A phenylalanine on one of the target's helices, flanked by acidic side chains, offers a binder an aromatic surface amid negative charge. The target is a polymerase beta nucleotidyltransferase domain-containing protein from Actinomycetes, and the binder is a helical miniprotein of 94 residues. All structures and outcomes here come from computation, not from measurement.

Target sequence: MYRPLSELMSVSFGPVPVLTDALAGLEGVERAYIYGSWAARYNGEPGLPPADVDVLVVGAPDADAIFDLAEEASRRLRREVNVHRVSAAAWEARTDDPFLTSVRGRPLVRLNLDLEAQ

Starting binder: MSALKLFLINKFRTFYDNYVDLRRSSSPLRRYHERYERDYARLKARLTAMEESASPEDRRLIELALDFLDRAYSAVRSGEDSAEDLRAFLREVA

Co-folded model of the target and the binder:
């Protein structure tokens, strides 16, 4: 299959449009962010090019659907997509979880799912 | 927090989440096992590469992380729950 324009747009726009489109069609997703080194580079922090794309999904989506989404996004973006799911209650409670504390204390790129939800 | 510690917290939480998904599936599929095996191999390779240029202090922390990674992997294969071990390791890193 030959997709030169699709390939160029995927490289040109990167993870934000790909993940926004994929997550907007998924039931149970309330909010989503890119975090980790990709988000840090996107926000201007220097460092090595990110090896993967870390995604935080807030809500209660089906685990198999999230797995399939991550695998498809990885193929389109040509790098590993890691998705961490957290309940809205856990995210809102701001518990003393070292992982969630780290995510909140570092650059985030919020995915605008409202424009894609139909 | 150091770059190494941020890396460890983020990547080990992702590795643990993939383990929880593998265990929670009512019909574990080959693709869950393949993703878990891929994640283990990638993380081990990245830690090993980081160790080659690490300071003595960072090398010690990387060695602890590699020991935990191998124990967590072994626990998954034996059907044991590694959640408490993960929490203990993340406290050590923080």
């Amino acid at each position: 299959m030959y997709r030169p324009l699709s390939e160029l747009m995927s490289v040109s726009f990167g993870p934000v449009p790909v993940l926004t489109d994929a997550l907007a069609g998924l039931e149970g997703v309330e909010r989503a962010y890119i975090y980790g080194s990709w988000a840090a580079r996107y926000n201007g922090e220097p460092g090595l090019p990110p090896a993967d794309v870390d995604v935080l999904v807030v809500g209660a989506p089906d685990a198999d659907a999230i797995f399939d989404l991550a695998e498809e996004a990885s193929r389109r973006l040509r790098r590993e997509v890691n998705v961490h799911r957290v309940s809205a209650a856990a995210w809102e409670a701001r518990t003393d979880d070292p992982f969630l504390t780290s995510v909140r204390g570092r650059p985030l790129v919020r995915l605008n799912l409202d424009l894609e939800a139909q | 927090m150091s770059a190494l510690k941020l890396f460890l917290i983020n990547k080990f939480r992702t590795f643990y989440d993939n383990y929880v998904d593998l265990r929670r599936s009512s019909s574990p599929l080959r693709r869950y096992h393949e993703r878990y095996e891929r994640d283990y191999a990638r993380l081990k390779a990245r830690l090993t590469a980081m160790e080659e240029s690490a300071s003595p202090e960072d090398r010690r922390l990387i060695e602890l992380a590699l020991d935990f990674l191998d124990r967590a992997y072994s626990a998954v294969r034996s059907g044991e729950d590694s959640a408490e071990d993960l929490r203990a390791f993340l406290r050590e890193v923080a």

The binder's first helix runs past target Tyr35, His84, Arg85 and Phe99. Its second covers the flanked phenylalanine, Phe67, and reaches target Asp64, Asp68, Glu71 and Glu80. Each mutant is made from and compared with the incumbent, the best design so far.

Y32W+R35N changes two binder residues lying against target Phe67. Tyr32 also hydrogen-bonds to target Asp64, while Arg35 pairs with target Glu71 and hydrogen-bonds to Asn82 and the Val81 backbone. Predicted binding is far weaker. Trp32 finds no lasting partner, and Asn35 only grazes Phe67. Probably the indole cannot replace the tyrosine hydroxyl and asparagine lacks arginine's reach, though the two effects cannot be separated.

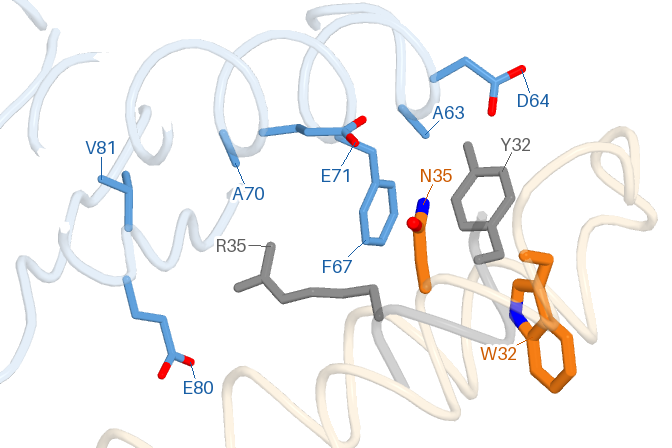
Y32W+R35N near target Asp64, Phe67 and Glu71, with old side chains gray, new ones orange and target residues blue. Only one of the repeated predictions is pictured each time, with dashes for its possible hydrogen bonds; some don't hold up in repeat predictions, and the text doesn't count them.

Y32M+R38F replaces the same tyrosine along with Arg38, which forms salt bridges to target Glu71 and Glu80. This mutant scores far below the incumbent. It has no reliable bound arrangement, so new contacts cannot be read, but removing polar partners from an acidic surface is a plausible cost.

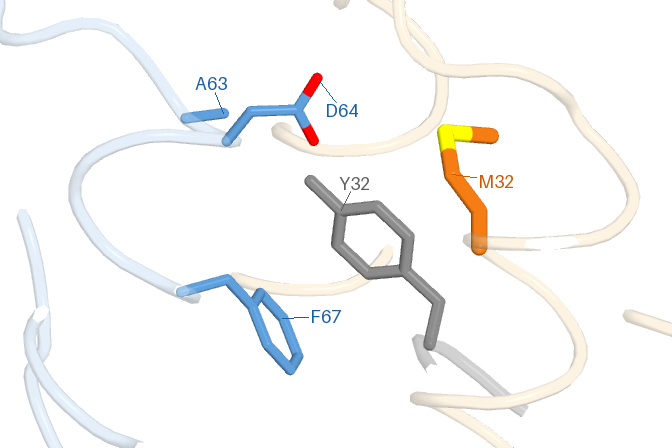
Y32M beside target Ala63, Asp64 and Phe67.

L6Y+R13G alters the first helix, where Leu6 touches target Arg106, and Arg13 rests on target His84 and Phe99 while pairing with Asp97. Predicted binding weakens. Tyr6 keeps Arg106 and adds target Ser102, but Gly13 merely brushes His84. Glycine gives up the Phe99 contact and tends to destabilize helices, which may outweigh anything the tyrosine adds.

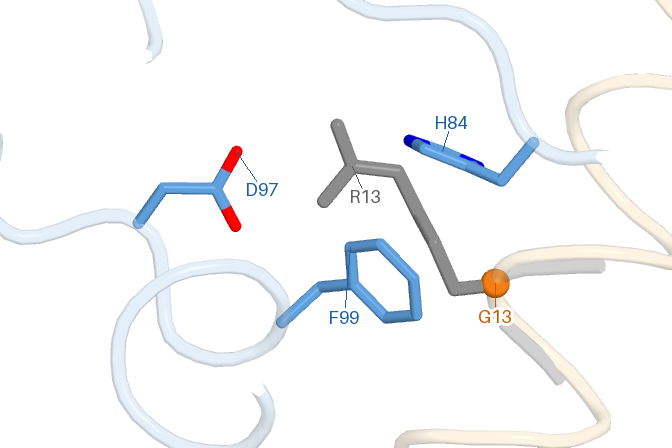
R13G beside target His84, Asp97 and Phe99.

R13A+R38Y exchanges both the arginine over target Phe99 and the one bridging target Glu71 and Glu80. The result falls far below the incumbent, and the binder's placement becomes uncertain. Losing a long, charged side chain from each contacting helix may be responsible, but no contacts confirm it.

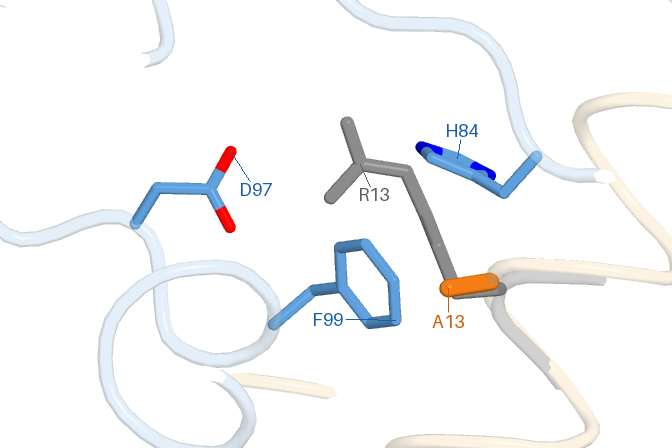
R13A with target His84, Asp97 and Phe99.

D21W+R31W puts tryptophan at Asp21, the salt-bridge partner of target Arg85, and at Arg31, which lies on target Phe67 and pairs with Asp68. Predicted binding is much weaker, and no trustworthy complex emerges. The bulky rings cannot replace either charge pair and may also fit poorly.

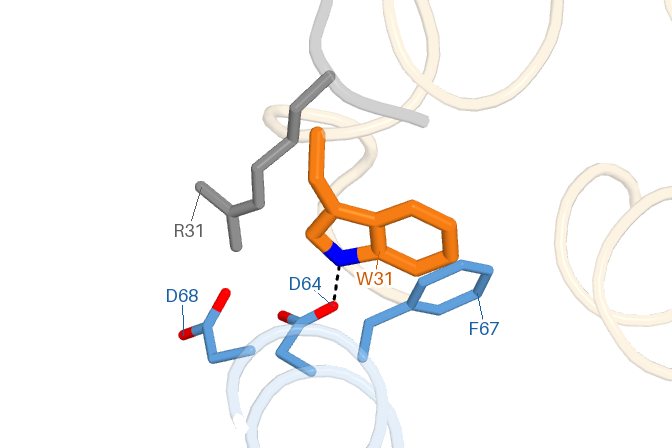
R31W near target Asp64, Phe67 and Asp68.

N10E+D17Q lengthens two side chains: Asn10, which touches target Tyr35, and Asp17, which leans on and hydrogen-bonds to target His84. The mutant scores above the starting design and becomes the incumbent. Glu10 keeps Tyr35 and pairs with target Arg106, despite approaching the like charge of target Asp54. Gln17 lies along target His84 and Arg85 and bonds to the latter's backbone, while binder Thr14 shifts from target Asn82 to a hydrogen bond with His84. Extra reach seems useful, although neither swap can take sole credit.

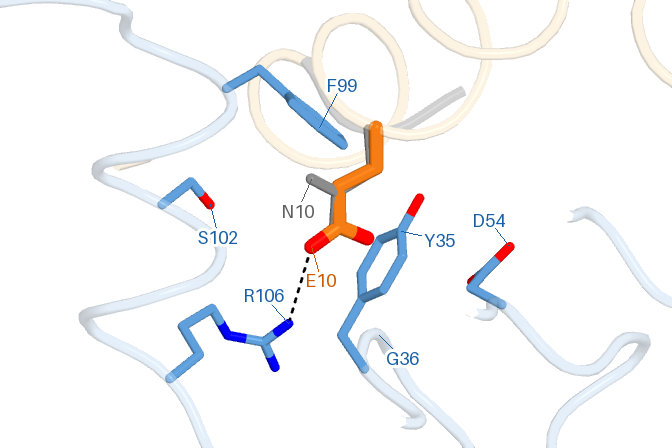
N10E among target Tyr35, Asp54, Ser102 and Arg106.

R35A+E80R alters binder Arg35, which now contacts target Phe67, Glu71, Glu80, Val81 and Asn82, and the binder's own Glu80, a loop residue with no stable target contact. Predicted binding is weaker. Ala35 still touches Phe67 but makes none of the polar links, and Arg80 remains unengaged. Shortening Arg35 is the likelier cause, though an indirect effect of the loop swap is possible.

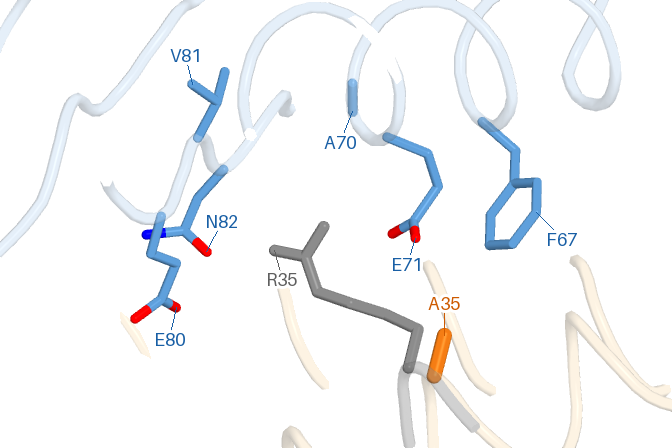
R35A near target Phe67, Glu71, Glu80 and Asn82.

E10D+R31Y shortens the glutamate that meets target Tyr35 and Arg106, and replaces the arginine at target Phe67 and Asp68. It scores far below the incumbent and cannot be placed with confidence. Aspartate may fall short of Arg106, and tyrosine offers Asp68 no positive charge, but both explanations are conjecture.

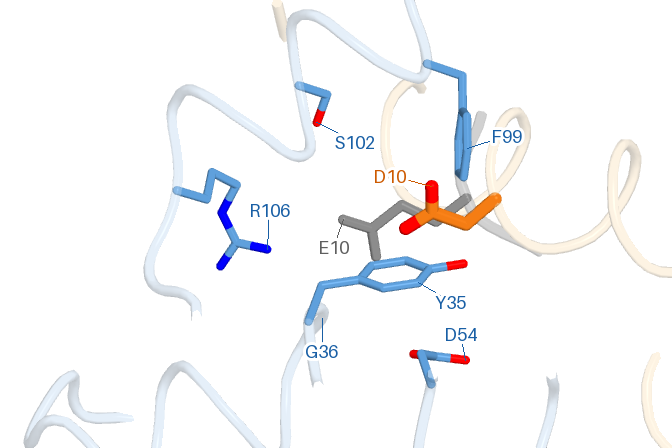
E10D, overlaid on the earlier design's pose, near target Tyr35, Asp54 and Arg106.

Q17N+R46Q changes Gln17, which spans target His84 and Arg85, and Arg46, which in this incumbent only skims target Ala51. Predicted binding drops sharply. Asn17 hydrogen-bonds to His84 but loses Arg85, and Gln46 holds no partner. Binder Thr14 returns to target Asn82, and binder Arg35 loses its salt bridges. The first helix thus resembles its earlier state with Asp17, suggesting that glutamine's extra methylene matters.

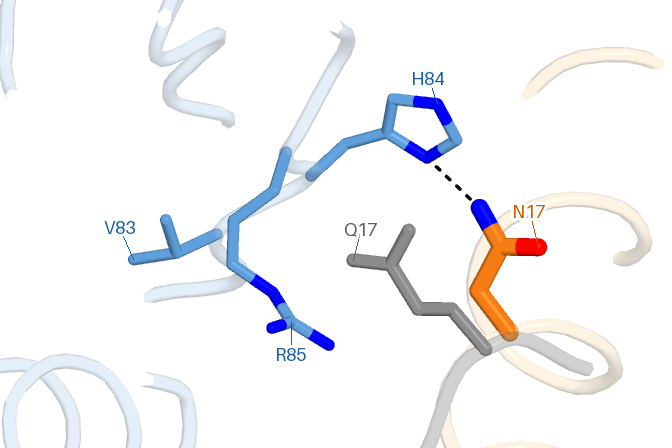
Q17N beside target Val83, His84 and Arg85.

E10Q+R13H neutralizes Glu10, which sits by target Tyr35, Asp54 and Arg106, and replaces Arg13 at target His84, Asp97 and Phe99. Predicted binding is stronger, and both swaps are carried forward. Gln10 retains Tyr35 and hydrogen-bonds to target Ser102, while His13 rests on Phe99. The salt bridges at both positions disappear, so this pair does without them. Relief of repulsion from Asp54, with Phe99 still covered, may explain the gain.

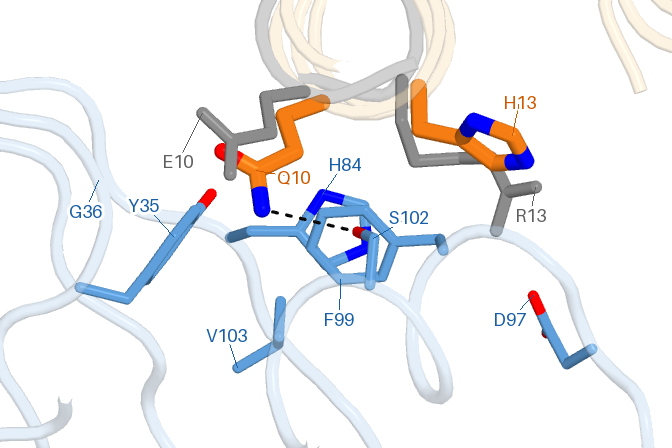
E10Q+R13H among target Tyr35, His84, Phe99 and Ser102.

R46Q+A65I replaces Arg46, now paired with target Asp52, and Ala65, a third-helix residue with no regular target contact. The mutant scores below the incumbent. Neither new side chain engages the target, and binder Leu6 loses target Arg106. The missing charge at position 46 may contribute, as may the effect of a larger residue on the binder's own packing.

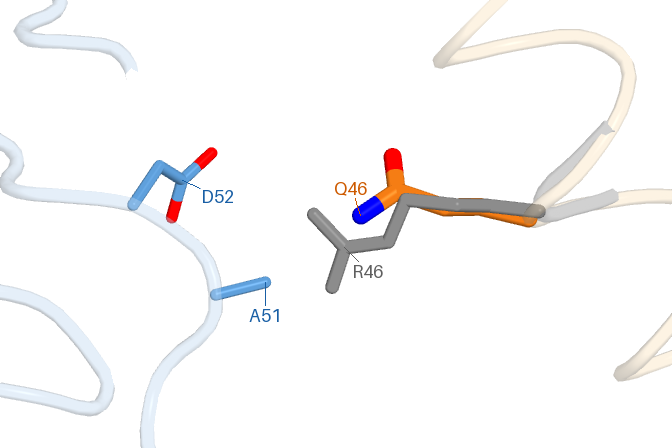
R46Q near target Ala51 and Asp52.

H13Y+Q17Y introduces tyrosines in place of the histidine on target Phe99 and the glutamine along target His84 and Arg85. Predicted binding is far weaker. Tyr13 keeps Phe99 and hydrogen-bonds to target Asp97, whereas Tyr17 makes no persistent contact and binder Thr14 loses its bond to His84. The contacts point toward position 17, where a rigid ring probably cannot follow the target's strand.

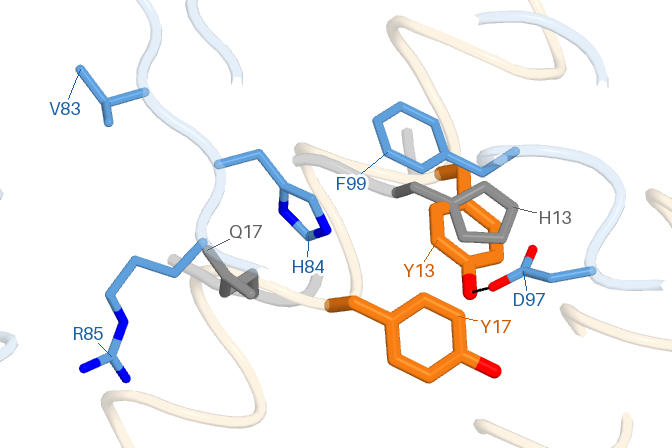
H13Y+Q17Y with target His84, Arg85, Asp97 and Phe99.

P28R+A75K places positive charges at binder Pro28, in a loop, and Ala75, in the third helix, neither of which consistently touches the target. It scores above the incumbent and replaces it. Arg28 lies against target Phe67 and forms salt bridges with Asp64 and Asp68, while Lys75 stays out of contact. Arginine suits this patch because it can cover a ring while pairing with carboxylates. It probably drives the gain, though it is not tested alone, and the gain comes even as binder Arg35 loses its salt bridges and backbone bond.

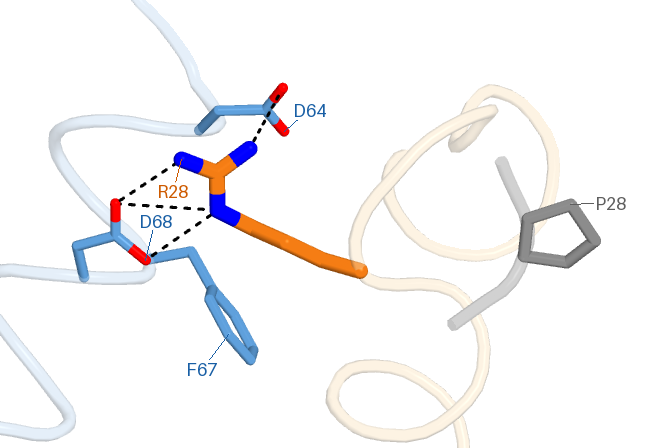
P28R near target Asp64, Phe67 and Asp68, with the old binder overlaid on the new pose.

H13Y+S78Q revisits the histidine on target Phe99, now together with Ser78, an unengaged third-helix residue. Predicted binding is essentially unchanged, so the incumbent stays. Tyr13 touches target Pro98 and Phe99, and Gln78 finds no partner. Either ring seems acceptable at position 13, which strengthens the case that Q17Y caused the earlier large loss.

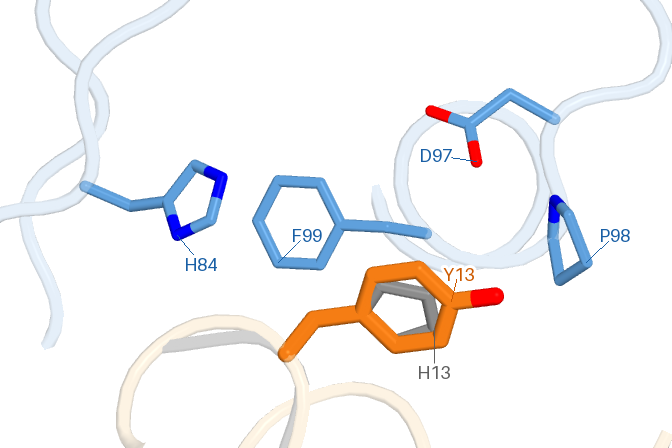
H13Y beside target His84, Asp97, Pro98 and Phe99.

H13K+R42V changes that histidine again, along with Arg42, which rests against target Glu80. The pair scores below the incumbent. Lys13 still reaches target Phe99, but Val42 loses touch with the target. A flexible lysine may cover Phe99 less well than a ring, and valine both removes a charge near Glu80 and fits helices less readily.

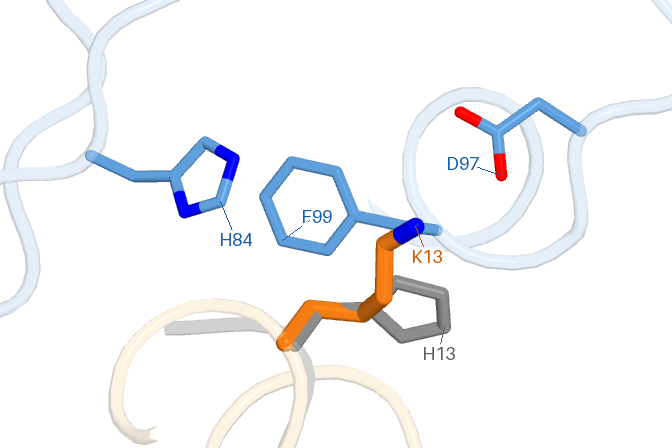
H13K near target His84, Asp97 and Phe99.

Q17L+D21N alters both binder partners of target Arg85: the glutamine bonded to its backbone and the aspartate paired with its side chain. Predicted binding becomes much weaker. Leu17 keeps only target His84, Asn21 disengages, and binder Thr14 again loses its His84 bond. Leucine's side chain cannot hydrogen-bond and asparagine has no charge, so the release of Arg85 is the likely reason.

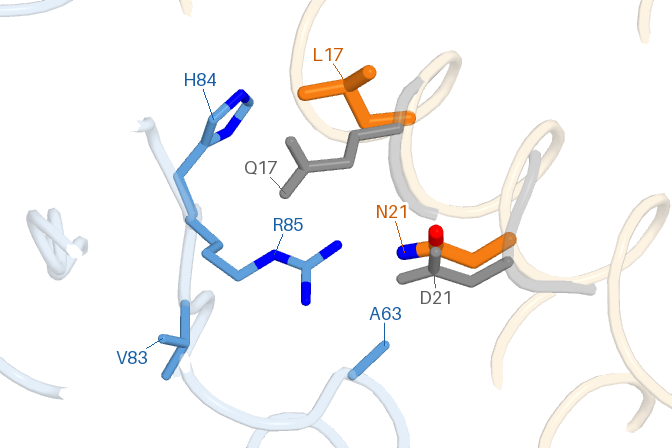
Q17L+D21N beside target Val83, His84 and Arg85.

R38Y+R46K exchanges the arginine paired with target Glu71 and Glu80 and the one paired with target Asp52. The mutant scores about level with the incumbent, which is retained. Tyr38 leans on Glu80 and Lys46 has no stable partner, but binder Arg35 recovers polar links to target Glu80, Val81 and Asn82, perhaps compensating. Tolerance of Tyr38 here hints that R13A was the more damaging half of R13A+R38Y, although the background differs.

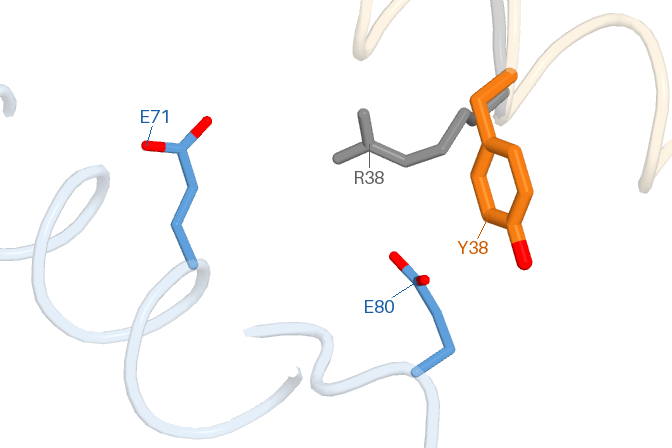
R38Y beside target Glu71 and Glu80.

The best design overall carries N10Q+R13H+D17Q+P28R+A75K relative to the start. Its predicted binding is far stronger, and its interface is modelled with confidence.

Final binder: MSALKLFLIQKFHTFYQNYVDLRRSSSRLRRYHERYERDYARLKARLTAMEESASPEDRRLIELALDFLDRAYSKVRSGEDSAEDLRAFLREVA

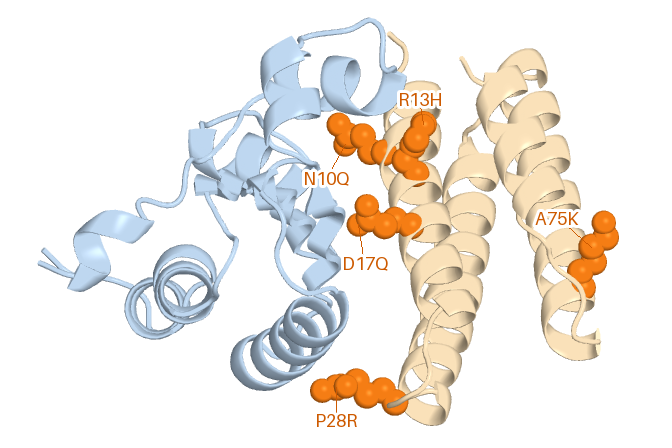
The final complex, with the target pale blue, the binder pale orange and side chains that differ from the start as orange spheres.

Along the binder's first helix, the predictions favor polar side chains of the proper length. Glutamine at 17 reaches the backbone of target Arg85, supported by binder Asp21 on that arginine's side chain and Thr14 on target His84. Position 10 suits a neutral glutamine between target Tyr35 and Ser102. Position 13 needs enough side chain to cover target Phe99, with histidine and tyrosine faring alike. Binder Lys11 pairs with target Asp52 and Asp54, but its importance is untested.

Around target Phe67 and its acidic neighbors, the predictions favor binder arginines at 28, 31 and 35 and tyrosine at 32. Binder positions 38 and 46 appear more flexible, accepting tyrosine and lysine together. Since every swap comes paired with another, the cautions are provisional: avoid glycine or alanine at 13, shorter, nonpolar or aromatic residues at 17, loss of the acid at 21, and neutral replacements for the arginines surrounding target Phe67.